Student: The target is a guanylate cyclase domain-containing protein: MAKKTNEKTNWKTSDKRFVAFLDILGFKDMVMRKSHENIYETLNHISKGKKLVEKAPEHDTISDKYKDAEVYVVSFSDSIVIFSKNDSFDNLRYFLLSTRWIFTTAFNNQIPLKGAIAHGEVSLNKSEQIYFGQPIIDAYLMEEDVNYMGIVAHNSIDSYLSKIADEKELKILEKMLFEDKTTLKCGSITHTNINWFKIVRPEGKDIPEVKDIKEKINLFKQSSSGTARKYVDNTLIMFEKIENEL

The starting minibinder, 69 residues long, is: GIKINLEYDPDSVDQVEDPINMVLFLMTNVYFFENDKELMSALYDEYKKLMKILAKAEKKEKKRKKKKQ

This is the structural model for those sequences.
């Protein structure tokens, strides 16, 4: 008996998922200094990124490669929350790709973000307006400790990753993630980070996905002060560290 | 080759950017996860074609803006 070719696994109300929590750096200052229309245009870049990552699994080429992986993106004011459908490896890799895409799309449009990711049980019930789970809280709290323009993993991600034994899957993750031994404010622990600095080079050609990263970071430096400047300076340090290791 | 199944007006800068971004997203996926050189080459060819279309749309937009002035 032939299966329906267009059926996807439904989202369960409650399931184990990956969660990303991203914030726009300096959004309060942005609102105070820019017109309503300019803020709307800024947020529209993020909205286009949300629509793309939610729609891409419907594309025939992507559908074959992702094997029923999906994300759901919620944004409000200066916060962006990304949920995977479940916690399969296919959903992990698509979640990492989607989170990276939204982050770099924002970066390329002069929207500095920082954030964190976590894993655990999440309930999503839109009709009752219930969005609840430990990993939402974990990502939110971890994001507060992030001190550069980057995406840092809560230890629930490290716990998930420690269970992966498949060498093919591990090699995939090595391309998307890096470990940082730099001490954070909360203590001296190694953190896994999403490598958003990695440049896509098909056939040895650079594509302008994240081209001119150092130059763009320096543009933020010229327009920031106080606490915001600290994040930019830390980002330059991290970029130079990772660039030398590439 | 690969054709992005998105309808767009080739004379509209905003609309041409949509399939370009989709191709870039697909290329990012292939680069990180699939390691499929044939698929990557086909996507890159489509990217180059779309970038030429974008350049033409940008010229038309500049011309329309000059007439408005």
């Amino acid at each position: 008996m032939a299966k329906k070719t267009n059926e996807k696994t439904n989202w369960k109300t409650s399931d184990k998922r990956f969660v990303a929590f991203l914030d726009i750096l300096g959004f309060k200052d942005m609102v105070m200094r820019k017109s309503h229309e300019n803020i709307y245009e800024t947020l529209n870049h993020i909205s286009k990124g949300k629509k793309l990552v939610e729609k891409a699994p419907e594309h025939d080429t992507i559908s074959d490669k992702y094997k029923d992986a999906e994300v759901y993106v919620v944004s409000f004011s200066d916060s962006i929350v990304i949920f995977s459908k479940n916690d399969s490896f296919d959903n992990l890799r698509y979640f990492l790709l989607s989170t990276r895409w939204i982050f770099t799309t924002a970066f390329n449009n002069q929207i500095p973000l920082k954030g964190a990711i976590a894993h655990g049980e999440v309930s999503l019930n839109k009709s009752e307006q219930i969005y609840f789970g430990q990993p939402i809280i974990d990502a939110y709290l971890m994001e507060e400790d992030v001190n550069y323009m980057g995406i840092v993993a809560h230890n629930s991600i490290d716990s998930y990753l420690s269970k992966i034994a498949d060498e093919k899957e591990l090699k995939i993750l090595e391309k998307m993630l890096f470990e940082d031994k730099t001490t954070l404010k909360c203590g001296s622990i190694t953190h896994t980070n999403i490598n958003w600095f990695k440049i896509v080079r098909p056939e040895g050609k650079d594509i302008p996905e994240v081209k001119d990263i150092k130059e763009k970071i320096n543009l933020f430096k010229q327009s920031s002060s106080g606490t915001a400047r600290k994040y930019v300076d830390n980002t330059l340090i991290m970029f130079e560290k990772i660039e030398n290791e590439l | 080759g690969i054709k992005i199944n998105l309808e767009y007006d080739p004379d509209s800068v905003d609309q041409v950017e949509d399939p370009i971004n989709m191709v870039l997203f697909l290329m990012t996926n292939v680069y990180f996860f699939e390691n499929d050189k044939e698929l990557m080459s086909a996507l890159y060819d489509e990217y180059k074609k779309l970038m030429k279309i974008l350049a033409k749309a940008e010229k038309k937009e500049k011309k329309r803006k000059k007439k408005k002035q």

Where do they meet?

Tutor: Every structure and binding effect here is a prediction, not a measurement. The binder's first helix lays Phe25 against a hydrophobic target patch that includes Leu52, Tyr94 and Trp101. Nearby are the target's positively charged Lys65, Arg93 and Arg100. The second helix meets a target loop around Pro202 and Ile207. Swapped residues are always the binder's, and their contact partners the target's.

Student: How does the first round go, with Met22→Trp, Phe32→Ile and Tyr47→Met?

Tutor: It is predicted to be severely damaging. Trp22 reaches more target surface, but Ile32 gives up Arg100 and Lys198, and Met47 leaves Ile207. Losing either aromatic ring could be responsible.

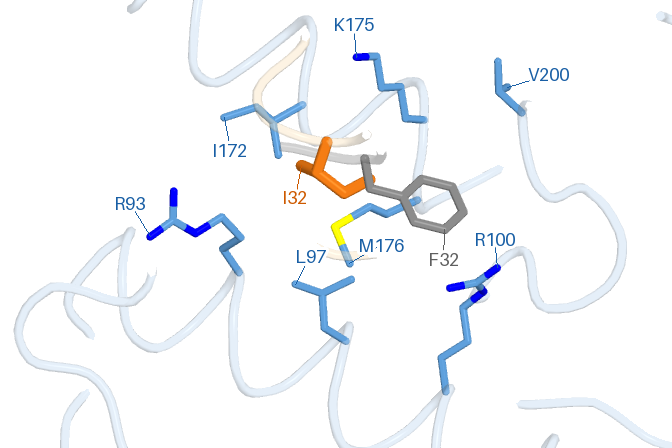
Phe32→Ile near target Arg100, Lys175 and Met176, with the old side chain gray, the new one orange and target residues blue. Throughout, dashed lines are the polar contacts of just the one model drawn; only those that persist from model to model count as bonds in the text.

Student: What about Asn5→Gln, Phe32→Gln and Glu34→Leu?

Tutor: That set is predicted to be damaging. Polar Gln32 trades the ring's broad packing for Val200 alone, and Leu34 cannot keep the salt bridge to Arg93. Loop position 5 stays marginal.

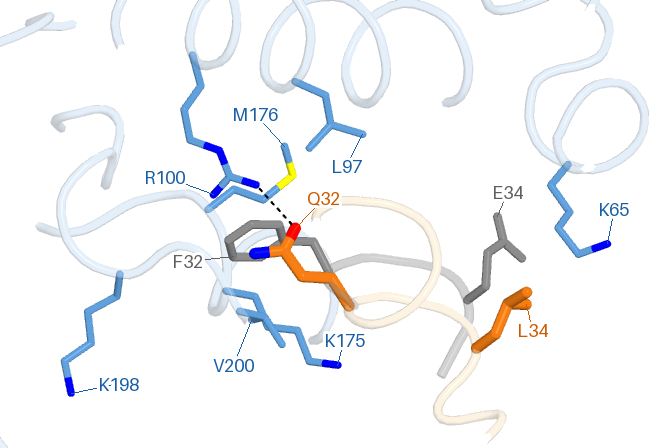
Phe32→Gln and Glu34→Leu with target Lys65, Met176 and Val200.

Student: And Ile4→Val, Asn21→His and Phe32→Trp?

Tutor: These are also predicted to be damaging. Positions 4 and 21 only graze the target either way, while Trp32 exchanges Arg100 for Leu97, which binder Thr28 loses. The larger ring may crowd its neighbour.

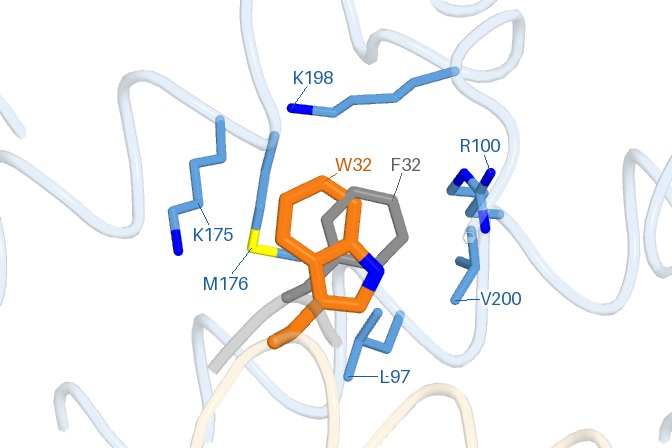
Phe32→Trp among target Leu97, Arg100 and Met176.

Student: What does Asn29→Leu do alone?

Tutor: It is predicted to be tolerated, without gain, so the start remains the working design. This first-helix position loses its hydrogen bond to Tyr66 but adds hydrophobic contact with Tyr94, plausibly an even trade.

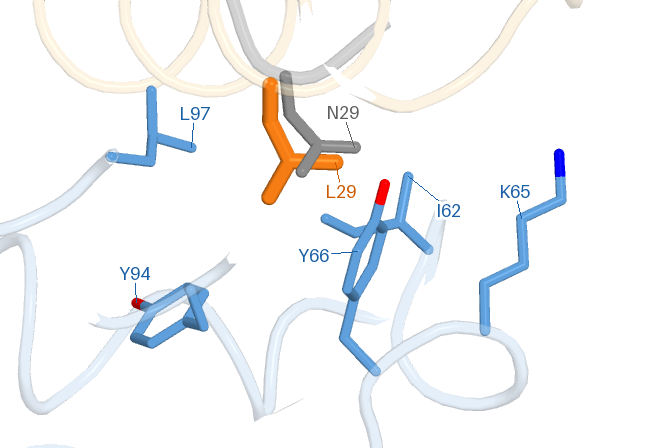
Asn29→Leu beside target Tyr66, Tyr94 and Leu97.

Student: How about Asn29→Ile, Tyr31→Trp, Phe33→Glu and Tyr44→Glu?

Tutor: Together they are predicted to be neutral, and none is kept. Glu33 replaces hydrophobic packing with salt bridges to Lys65 and Arg93. Ile29 loses the Tyr66 hydrogen bond, Trp31 trades Arg201 for Lys175, and Glu44 bonds to Glu203's backbone. Gains and losses seem to cancel.

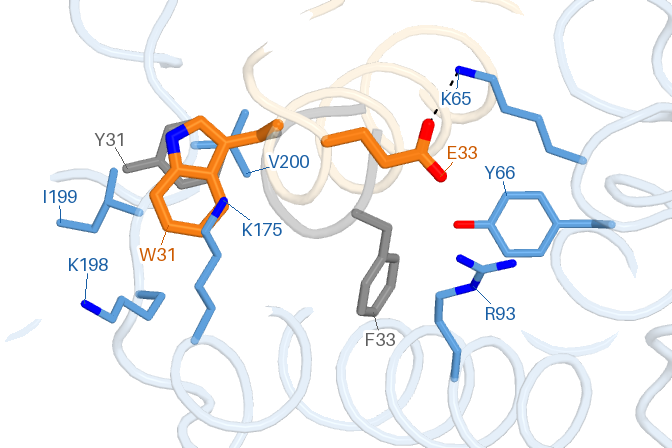
Phe33→Glu and Tyr31→Trp with target Lys65, Arg93 and Lys175.

Student: And Tyr47→Asp by itself?

Tutor: The swap is predicted to be severely damaging. Asp47 forms a salt bridge with Arg201, but the ring's contact with Ile207 disappears, and binder Thr28 leaves Val200. A charge pair apparently cannot replace the second helix's packing against this loop.

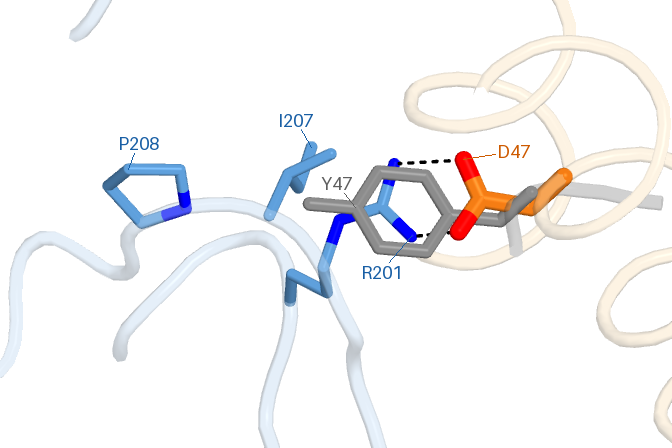
Tyr47→Asp near target Arg201, Ile207 and Pro208.

Student: What follows from Leu6→Phe, Phe25→Leu and Asp36→Glu?

Tutor: A severely damaging result is predicted. In the binder's loops, Phe6 meets His59 and Glu36 pairs with Lys175. However, Leu25 no longer reaches Val53, Ala56 or Tyr94. Underfilling that patch is the likely cost, though it is not isolated.

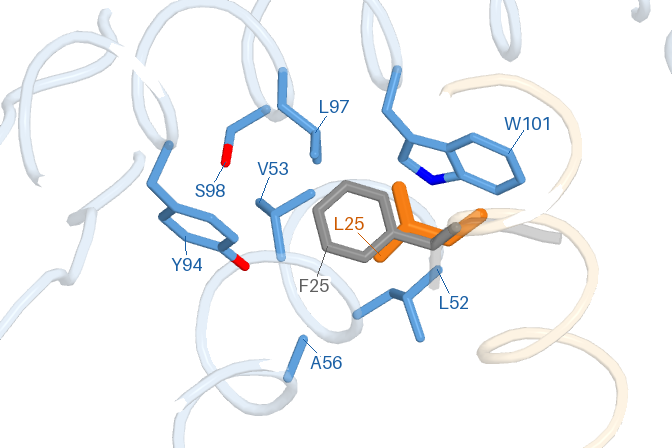
Phe25→Leu among target Val53, Ala56, Tyr94 and Trp101.

Student: What of Leu26→Phe, Phe32→Trp, Glu34→Pro and Met40→Arg?

Tutor: This round is predicted to be damaging. Phe26 adds Ala56 and His59, but Trp32 leaves Lys175 and Met176, Arg40 leaves Pro202, and Pro34 loses the Arg93 salt bridge. Proline may also strain the helix.

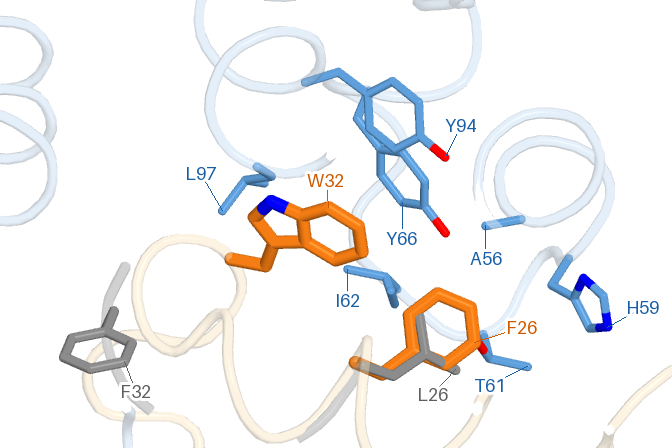
Phe32→Trp and Leu26→Phe near target His59, Ile62 and Leu97, with the old binder laid onto the new pose.

Student: And just Phe33→Met?

Tutor: It is predicted to be tolerated, but is not kept. Met33 holds Arg93 and finds Tyr66 while releasing Leu97, Ile172 and Met176, suggesting that this ring is dispensable.

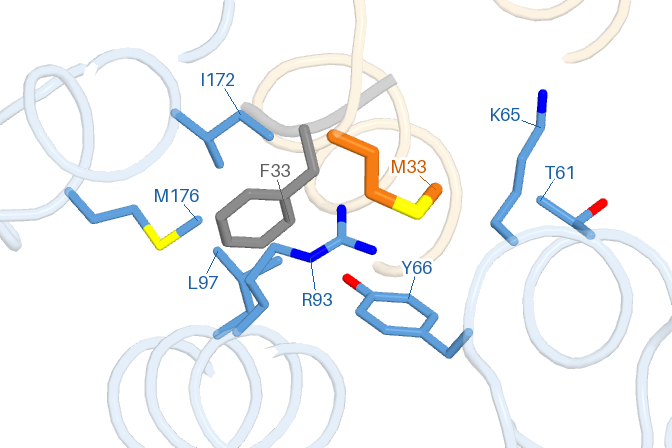
Phe33→Met with target Tyr66, Arg93 and Ile172.

Student: How do Tyr31→Leu, Phe33→Trp, Glu34→His and Tyr44→Arg fare?

Tutor: They are predicted to be damaging. Trp33 lies against Tyr66 and Arg93, but Leu31 loses Arg201, His34 loses the salt bridge, and Arg44 shifts from Pro202 and Lys205 to Glu203. Any of these could contribute.

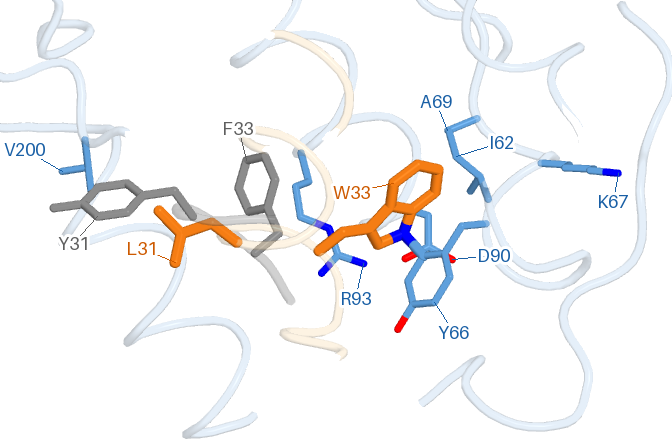
Phe33→Trp and Tyr31→Leu with target Tyr66, Arg93 and Val200.

Student: What about Glu34→Asp?

Tutor: This swap is predicted to be advantageous and enters the working design. The shorter acid moves its salt bridge from Arg93 to Lys65. Other contacts shift too, with binder Leu6 gaining Lys55 and binder Leu26 gaining Thr61, so the benefit may lie in how the binder settles.

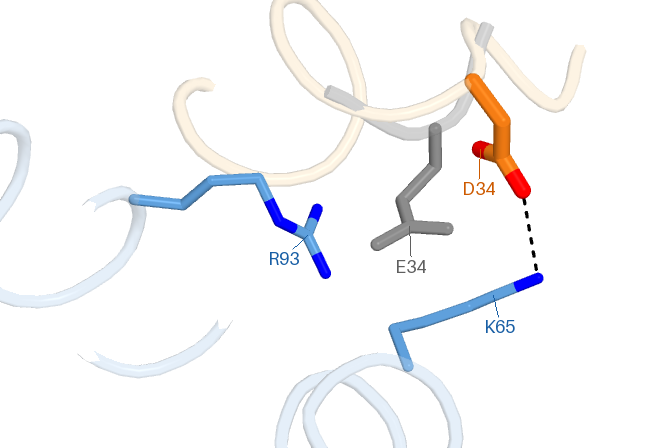
Glu34→Asp with target Lys65 and Arg93.

Student: From there, what do Ile2→Leu, Val30→Ser, Phe33→Gln and Tyr47→Phe do?

Tutor: The combination is predicted to be damaging. Gln33 hydrogen-bonds to Arg93 but leaves Lys65, and Ser30 loses a faint touch on Thr61. Leu2 remains peripheral. Tyr47 has no stable partner in this working design, and Phe47 only brushes Pro208. These small changes offer no clear explanation.

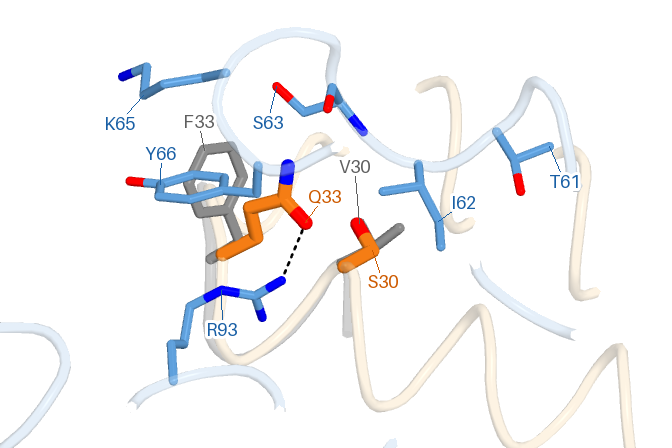
Phe33→Gln and Val30→Ser near target Thr61, Lys65 and Arg93.

Student: And Thr28→Glu, Phe33→Ala, Met51→Arg and Ile53→Val?

Tutor: Predicted to be advantageous as a group, all four are carried forward. Glu28 keeps Val200, adds Trp101 and forms a salt bridge with Arg100. Position 51, previously unengaged, pairs with Glu209. Little Ala33 sits against Lys65 and Tyr66, while binder Val53 makes no lasting contact. The new charge pairs may help, but neither is tested alone.

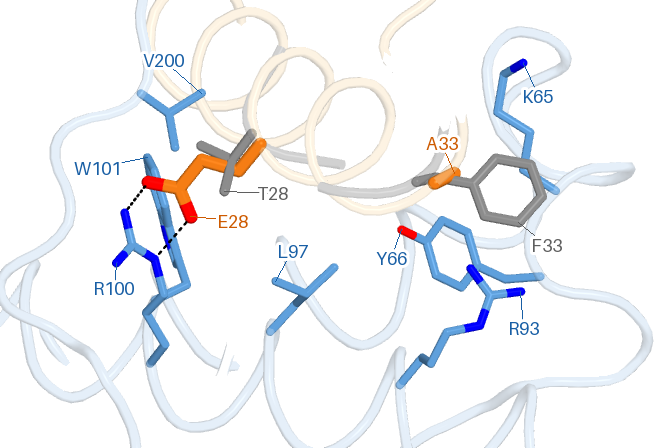
Thr28→Glu and Phe33→Ala with target Tyr66, Arg100 and Trp101.

Student: What happens with Pro19→Ala, Met27→Ile and Asn29→Ala?

Tutor: They are predicted to be advantageous and join the working design. Ile27 shifts from Ile207 to Pro202. Ala29 releases Tyr94 and Leu97 but retains Ile62 and its backbone hydrogen bond to Tyr66. Position 19 stays off the interface. Alanine favors helices more than proline or asparagine, so a steadier first helix is one possible reason.

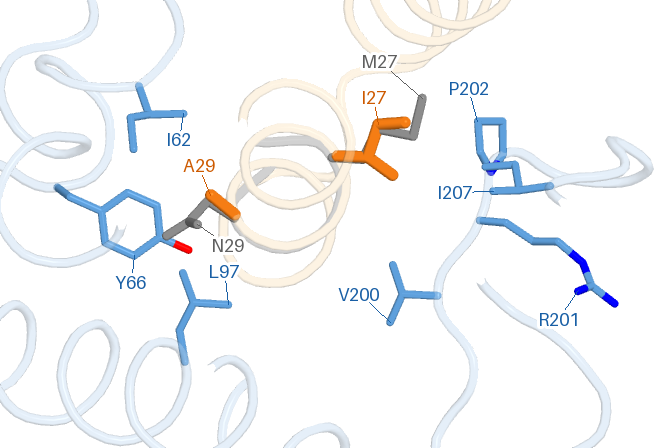
Asn29→Ala and Met27→Ile with target Ile62, Tyr66 and Pro202.

Student: How about Ile27→Met with the binder's Lys48→Leu, Lys59→Ala and Lys63→Ala?

Tutor: The predicted effect is neutral, so the working design stands. Met27 returns from Pro202 to Ile207, and the other three positions have no regular partner before or after.

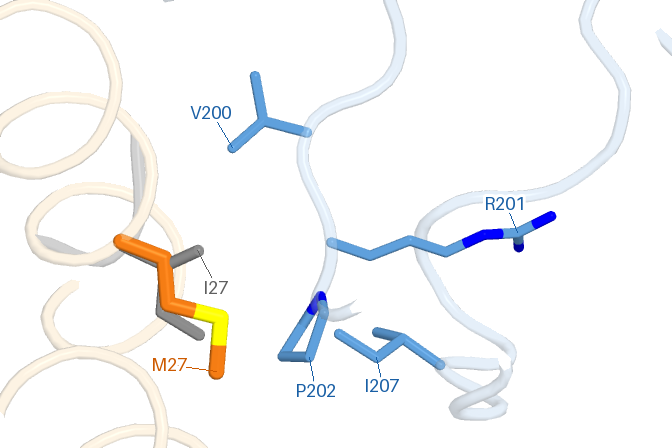
Ile27→Met near target Pro202 and Ile207.

Student: And Ala29→Ser, Phe32→Met, Ala33→Glu and Tyr44→Lys?

Tutor: Those are predicted to be damaging. Glu33 gains salt bridges to Lys65 and Arg93, but Ser29 loses Ile62, Met32 moves off Arg100, Lys175 and Val200, and Lys44 retains only Pro202. Lost packing seems to outweigh the added charge pairs.

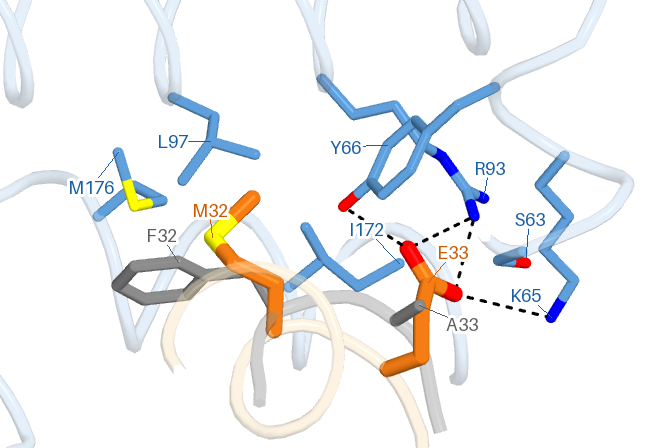
Phe32→Met and Ala33→Glu with target Lys65, Arg93 and Met176.

Student: What does Ile27→Leu do?

Tutor: It is predicted to be tolerated, with no gain, so Ile27 stays. Both side chains rest on Pro202, which appears to accept either shape.

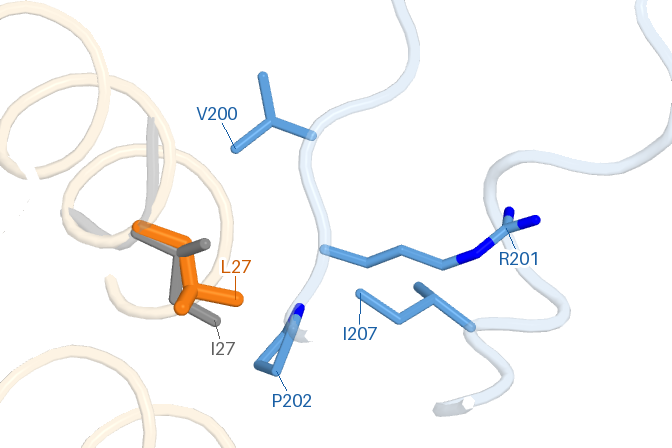
Ile27→Leu beside target Pro202.

Student: Which design comes out best?

Tutor: The one carrying Pro19→Ala, Met27→Ile, Thr28→Glu, Asn29→Ala, Phe33→Ala, Glu34→Asp, Met51→Arg and Ile53→Val. Together these are predicted to be strongly advantageous over the start, with a confidently modelled interface.

Its sequence is: GIKINLEYDPDSVDQVEDAINMVLFLIEAVYFADNDKELMSALYDEYKKLRKVLAKAEKKEKKRKKKKQ

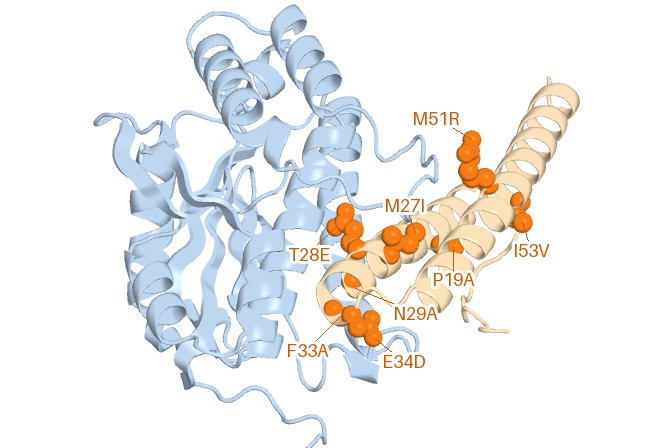
The whole final complex, with the target pale blue, the binder pale orange and side chains that differ from the start as orange spheres.

Student: So what does this target want from a binder?

Tutor: The predictions favor a helix with phenylalanine at 25, filling the patch around target Tyr94 and Trp101, and at 32, against target Arg100, Lys175 and Met176. On the second helix, they favor tyrosines at 44 and 47 along the target's Pro202–Glu209 loop. Of these four positions, only 47 is tested alone.

Around that core, they favor the short acid Asp34 facing target Lys65 and, on evidence from grouped swaps, Glu28 facing target Arg100. Binder position 27 accepts several hydrophobic side chains, and alanine suffices at 29 and 33. They disfavor shrinking Phe25, replacing Phe32 even with tryptophan, removing the acid at 34, or trading Tyr47's ring for a salt bridge.